The target is a glutaredoxin domain-containing protein from the commelinids, a group of flowering plants. The binder is a nanobody of 113 residues.

Target sequence: MARLLSNIVLKSLTGSSCSSTSMPTNKSSGISLQDIVRRDVKENPVFIYMKGLPDAPRCGFSALAVKVMQQYSVPIRARDILGDPKLKESVKAFTNWPTFPQIFIKGEFVGGSDIILSMHQKGELKNLLTDITRDDNQGGA

Starting nanobody: QVQLQESGGGLVQAGGSLRLSCAASGNSFGLFLMGWYRQAPGKEREFVAAINLGGDTRYADSVKGRFTISRDNAKNTVYLQMNSLKPEDTAVYYCASNSELYWGQGTQVTVSS

The two are predicted to dock like this:
């Protein structure tokens, strides 16, 4: 399971470079956007802020994060930060971390795709996700 | 359920150094991104430094080159080495985990001219 994903995703990453962050700007973010982010991560066992969506990632790093998380039969929710600069800035302010994807598990910002892949390879991600209830909706591959 | 406790604050002369420590106790979930923040009297709390689980760091521009964040995952402890201190660094320094979920009580740093 993990070894097949790693091979495929690594080739995708080498073929697609993500433009990362534009210069962060200090602007007033809507307080309601901070509340939306808090609700997203509190109410969903896995939440990903990413470029694109799980069905159509727009960046190799975002695609890797999704592919790794999809190995675990857990519900995944996501928001696309492309074309939504207020959401993008609100998430960056929430975590004080400038890059995407940003993966939240059980309300905690765990890291980006490199952290998640490393945890997956070490078996740590499995342990972190063990108590998350999953239905058959994901369809195991 | 995580408790964070800062230590190492105090009074120091400009140009001096201090090392802050932030010890975490309780369950270790939520110690993925750790950071230091500071608040001077009458000002908003501001970001100082952050370190993720992989050791990548981030710094506010005002402290780059002078402050170094590090972590010891075996001890669940995060450090802030502060060198070349300036009176403008005077503040209460707070350790925080990930997304404002856990905050320490703060430690006072006072830099006299």
């Amino acid at each position: 399971m993990a070894r097949l994903l790693s091979n495929i995703v690594l080739k995708s990453l080498t073929g697609s470079s993500c433009s990362s962050t534009s210069m962060p700007t200090n602007k007033s973010s809507g307080i309601s956007l901070q509340d939306i982010v808090r609700r997203d991560v509190k109410e969903n066992p896995v939440f990903i802020y990413m470029k694109g969506l799980p069905d159509a990632p727009r960046c190799g790093f975002s695609a890797l994060a999704v592919k790794v998380m999809q190995q675990y039969s857990v519900p995944i929710r996501a928001r696309d930060i492309l074309g939504d600069p207020k959401l993008k800035e609100s998430v960056k302010a929430f975590t004080n971390w400038p890059t995407f994807p940003q993966i939240f598990i059980k309300g905690e910002f765990v890291g980006g795709s490199d952290i998640i892949l490393s945890m997956h390879q070490k078996g740590e991600l499995k342990n972190l996700l063990t108590d998350i209830t999953r239905d058959d909706n994901q369809g195991g591959a | 359920q995580v408790q964070l406790q800062e230590s190492g604050g105090g009074l120091v002369q400009a140009g001096g150094s201090l090392r802050l420590s932030c010890a975490a106790s309780g369950n270790s979930f939520g110690l993925f991104l750790m950071g230091w923040y500071r608040q001077a009297p009458g000002k908003e709390r501001e970001f100082v430094a952050a370190i993720n689980l992989g050791g990548d760091t981030r710094y506010a521009d005002s402290v780059k080159g002078r402050f170094t964040i590090s972590r010891d995952n075996a001890k669940n402890t995060v450090y802030l080495q502060m060198n070349s201190l300036k009176p403008e660094d005077t503040a209460v320094y707070y350790c925080a985990s990930n997304s404002e979920l856990y905050w320490g009580q703060g430690t006072q740093v006072t830099v006299s001219s």

Both chains are numbered sequentially, without an antibody numbering scheme. The target's site includes a loop carrying N96, W97 and P98, a strand running through E108, F109 and V110, and helical residues such as F94, T95, D114, I115, M119 and L128.

All structures and outcomes here are computed, not measured. Each variant makes one nanobody substitution in the template, the best design so far, and is compared with it.

## F32L

Can leucine replace the CDR1 phenylalanine that rests against target E108, V110 and L128? F32L ranks far lower, with no reliable placement on the target. This largely hydrophobic patch probably needs the ring's reach and broad face.

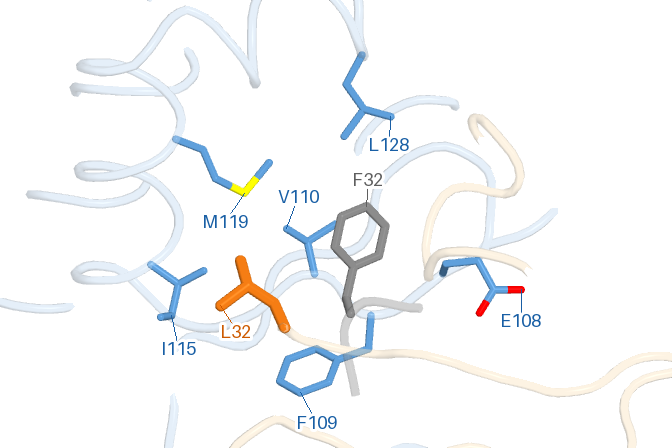
F32L near target E108, V110 and L128, with the old side chain gray, the new one orange and target residues blue. Here and below, any dashes link polar atoms that lie close in one sampled model; the description keeps to bonds found in a majority of the models.

## L33I

What happens when L33, which lies against target W97 and F109, becomes its isomer? L33I is predicted to destabilize the complex greatly, leaving the binding arrangement uncertain. Isoleucine branches closer to the backbone and may fit these rings poorly.

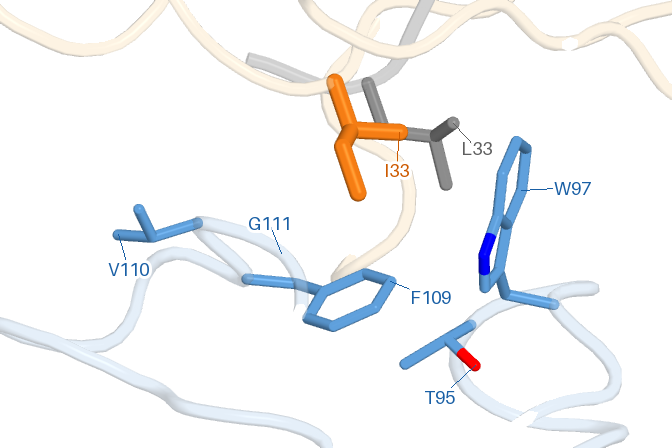
L33I beside target W97 and F109.

## F29R

How does arginine fare at F29, a CDR1 residue touching target K106, E108 and L128? F29R ranks far worse and cannot be placed with confidence. Although E108 offers an opposite charge, arginine may be unwelcome beside K106 and the nonpolar L128.

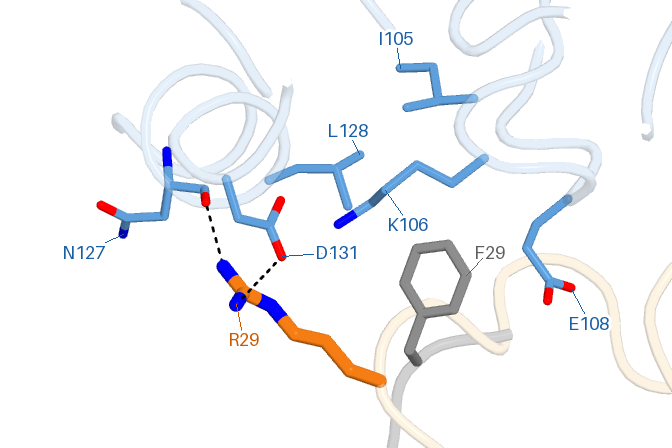
F29R near target K106, E108 and L128.

## R58K

Are positive charges interchangeable at R58, which leans on target W97 and P98 from CDR2? R58K is predicted to diminish binding sharply, and no dependable complex emerges. Lysine may miss the contact that arginine's flat tip makes with those rings.

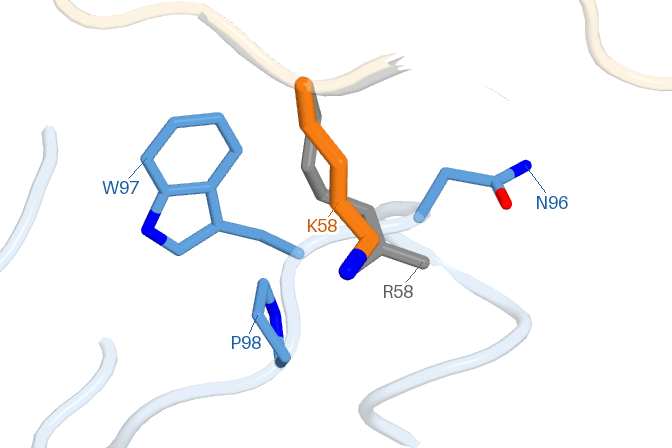
R58K laid onto the template's pose, by target N96, W97 and P98.

## G54V

What does a side chain do at G54, a CDR2 residue that just grazes target I115? G54V ranks far lower, without a convincing docked structure. Valine could crowd the interface or strain a turn that relies on glycine's flexibility.

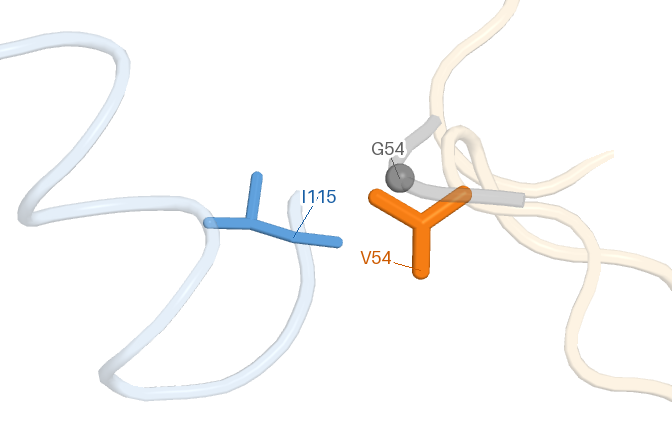
G54V next to target I115.

## R58N

How does a short, neutral amide compare with R58 against target W97 and P98? R58N is predicted to stabilize the complex greatly and becomes the template.

N58 keeps those contacts and adds a hydrogen bond to the backbone of target N96. That bond likely explains the gain, which comes even though nanobody N98 loses its hydrogen bond and other contact with target F109 in this model.

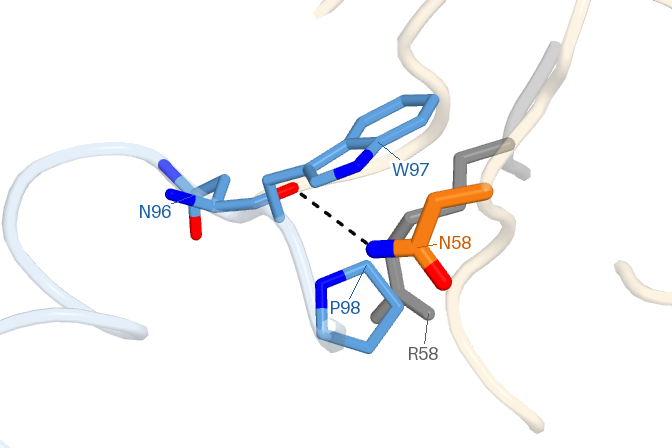
R58N alongside target N96, W97 and P98.

## N58D

Can aspartate take over from N58, which bonds to the target's N96 backbone and touches W97 and P98? N58D ranks far worse, and its placement is unreliable. The shape is nearly identical, but aspartate brings a negative charge and lacks the amide's hydrogen donor, suggesting that asparagine helps by donating a bond.

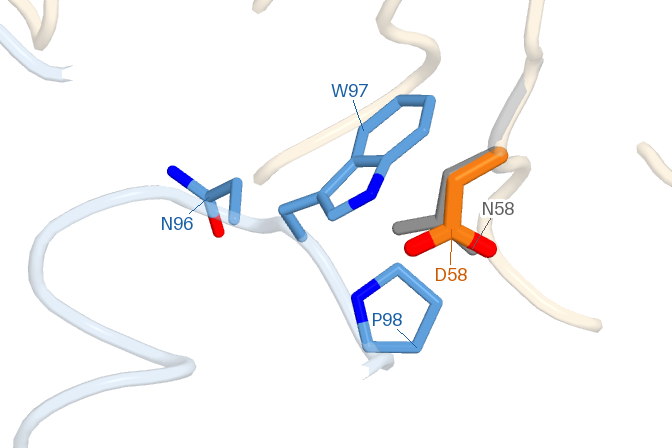
N58D laid onto the template's pose, near target N96, W97 and P98.

## L33G

What follows from removing the L33 side chain from between target W97 and F109? L33G is predicted to weaken binding severely, with no well-defined complex. Glycine presumably leaves a gap. Together with L33I, this suggests that both leucine's bulk and its shape matter.

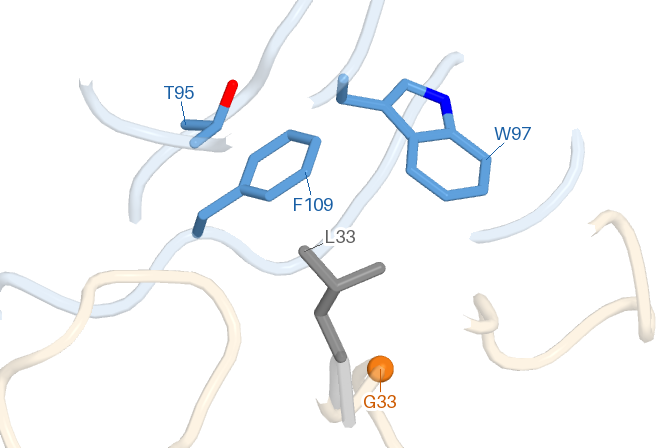
L33G with target T95, W97 and F109.

## S99T

What does an extra methyl group do at S99, a CDR3 residue touching target F94? S99T ranks higher and is carried forward alongside R58N. Threonine retains F94 and also reaches target T95, probably filling a little spare room while keeping the hydroxyl.

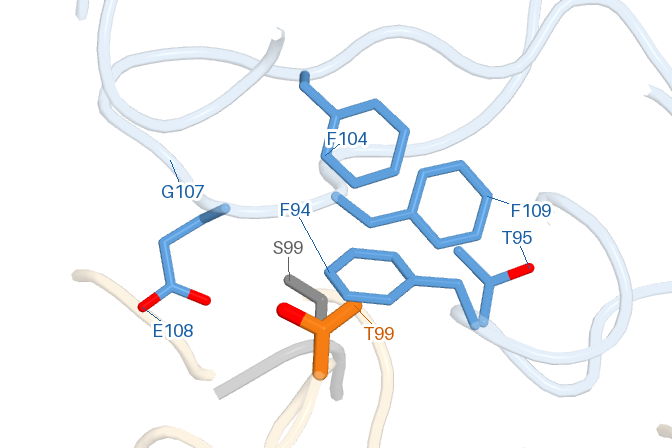
S99T near target F94, T95 and F109.

## L31F

Does a ring change anything at L31, a CDR1 residue with no consistent target contact? L31F ranks about level, so the template stays. F31 finds no lasting partner either, which may explain the indifference, although neighboring F32 loses contact with target E108.

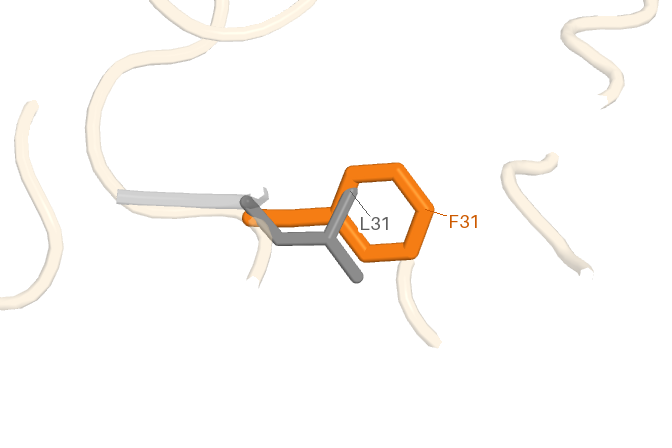
L31F, with no target residue close enough to be drawn.

## N52Q

How does a longer amide fare at N52, which meets target W97 from CDR2? N52Q is predicted to destabilize the complex substantially. Q52 still touches W97, but nanobody F32 loses target L128. The extra length may nudge the nanobody out of its close fit.

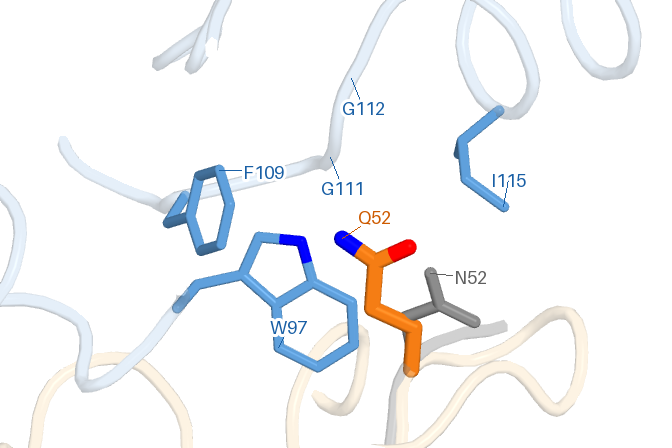
N52Q near target W97, F109 and I115.

## L53P

What does proline do in place of L53, a CDR2 residue resting on target I115? L53P ranks far lower. P53 still touches I115, but the nanobody shifts on the target, perhaps because proline's constrained backbone reshapes the loop.

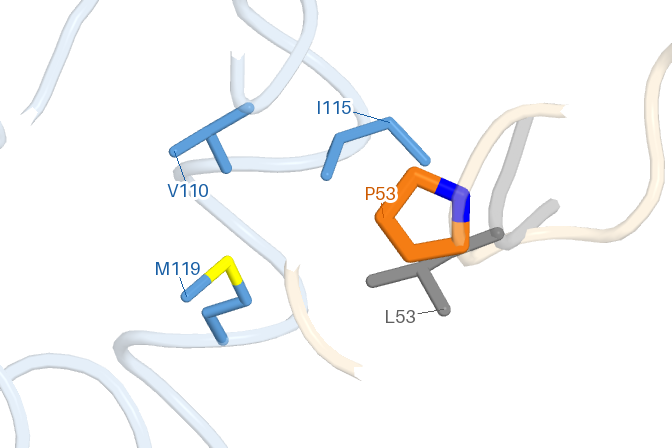
L53P beside target V110, I115 and M119.

## N58Y

Would an aromatic ring suit position 58, where asparagine touches target W97 and P98 and bonds to the N96 backbone? N58Y is predicted to diminish binding greatly, and the nanobody's position becomes uncertain. Tyrosine's hydroxyl probably sits too far out to reproduce asparagine's bond.

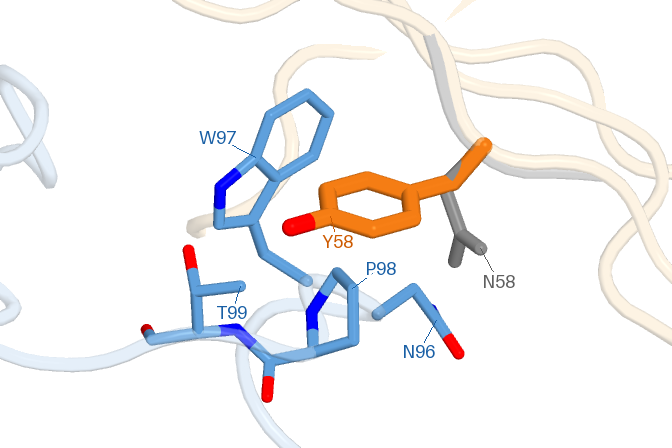
N58Y laid onto the template's pose, by target N96, W97 and P98.

## T99W

What happens when nanobody T99, in contact with target F94 and T95, grows into tryptophan? T99W ranks far worse.

W99 keeps F94 and reaches target F104 and F109, but gives up T95. Elsewhere, nanobody L53 loses target I115 and nanobody L101 loses target E108. A space that accepts an added methyl seems unable to take an indole without disturbing the wider interface.

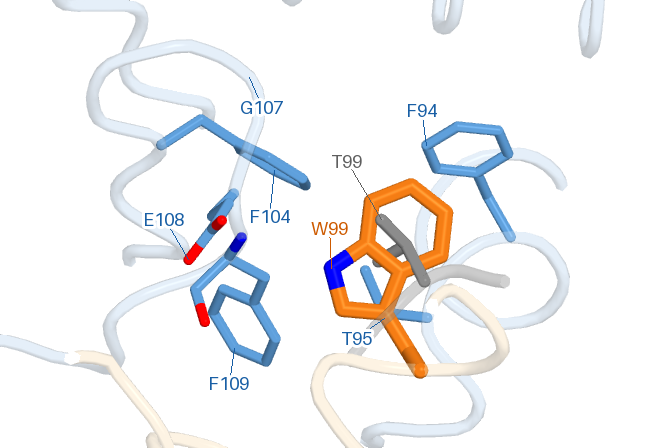
T99W among target F94, T95, F104 and F109.

## F29L

Can leucine replace F29, which in the current template no longer holds a steady target contact? F29L leaves predicted binding essentially unchanged and is not kept. L29 makes no stable contact either. The ring appears dispensable here, so the earlier F29R result may reflect arginine's charge or the different template.

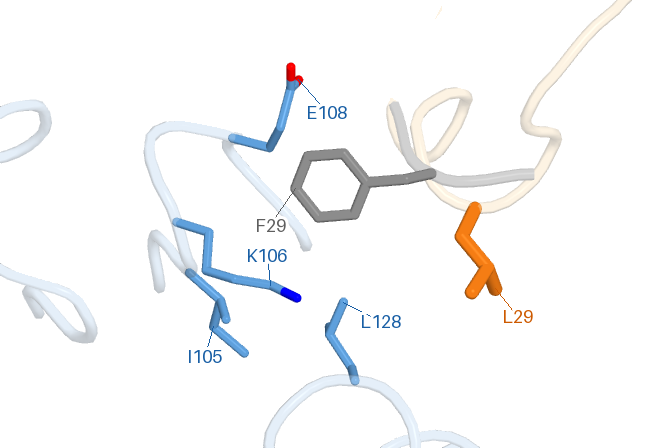
F29L near target K106, E108 and L128.

## D56E

Does a longer acid matter at D56, which touches target W97 and sits near the like-charged target D114? D56E ranks about the same, and the template keeps aspartate. E56 preserves both the contact and the nearby like charge, so the balance probably changes little.

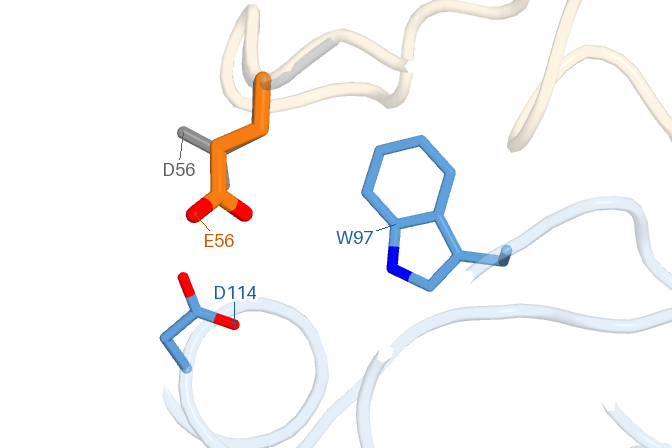
D56E between target W97 and D114.

## E100S

What does serine do at E100 in CDR3, which formed a salt bridge with target R38 at the start but has no persistent contact in this template? E100S makes no clear difference to the ranking and is not adopted. S100 also lacks a steady partner, suggesting that this interface does not depend on the charge.

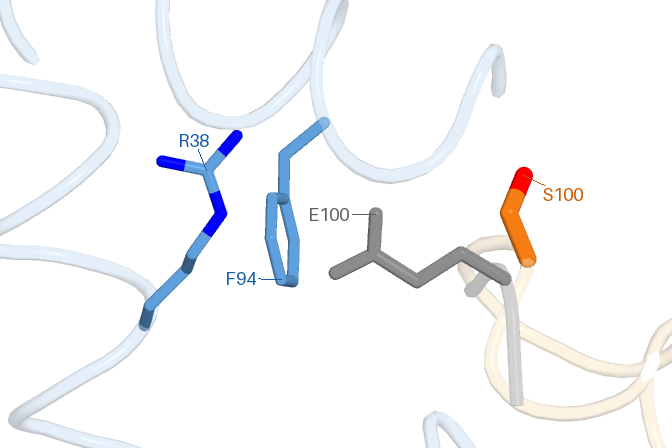
E100S near target R38 and F94.

## The resulting design

The best design combines R58N and S99T. It ranks far higher than the starting nanobody, and its interface is predicted with confidence. In its model, nanobody N98 again touches target F109 and hydrogen bonds to its backbone.

Final nanobody: QVQLQESGGGLVQAGGSLRLSCAASGNSFGLFLMGWYRQAPGKEREFVAAINLGGDTNYADSVKGRFTISRDNAKNTVYLQMNSLKPEDTAVYYCASNTELYWGQGTQVTVSS

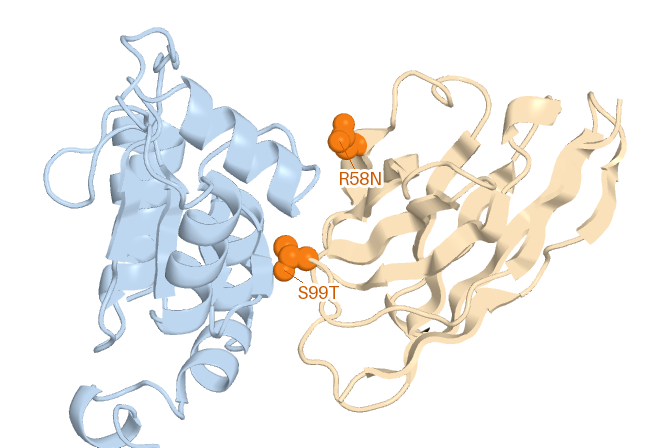
The final complex, with the target pale blue, the nanobody pale orange and the changed side chains, N58 and T99, as orange spheres.

## What this target wants

The predictions favor a close fit around target W97, which is met by nanobody L33, A50, N52, D56 and N58. They prefer leucine at 33, also touching target F109, and the shorter amide at 52. At 58 they favor asparagine, a short, neutral side chain that bonds to the target's N96 backbone. Framework residues Y37 and F47 also engage target N96, though neither was varied.

Elsewhere, the models favor phenylalanine at 32 against target E108, V110, M119 and L128, and a compact threonine at 99 against target F94 and T95. Leucine at 53 and glycine at 54 suit the region near target I115. The untested nanobody N98 and L101 add contact with the target's strand.

The predictions argue against shrinking 32, shrinking or reshaping 33, lengthening 52, and placing arginine at 29, proline at 53, valine at 54, a charged or aromatic residue at 58, or tryptophan at 99. Positions 29, 31, 56 and 100 each tolerate a substitution in the improved template, with no predicted gain.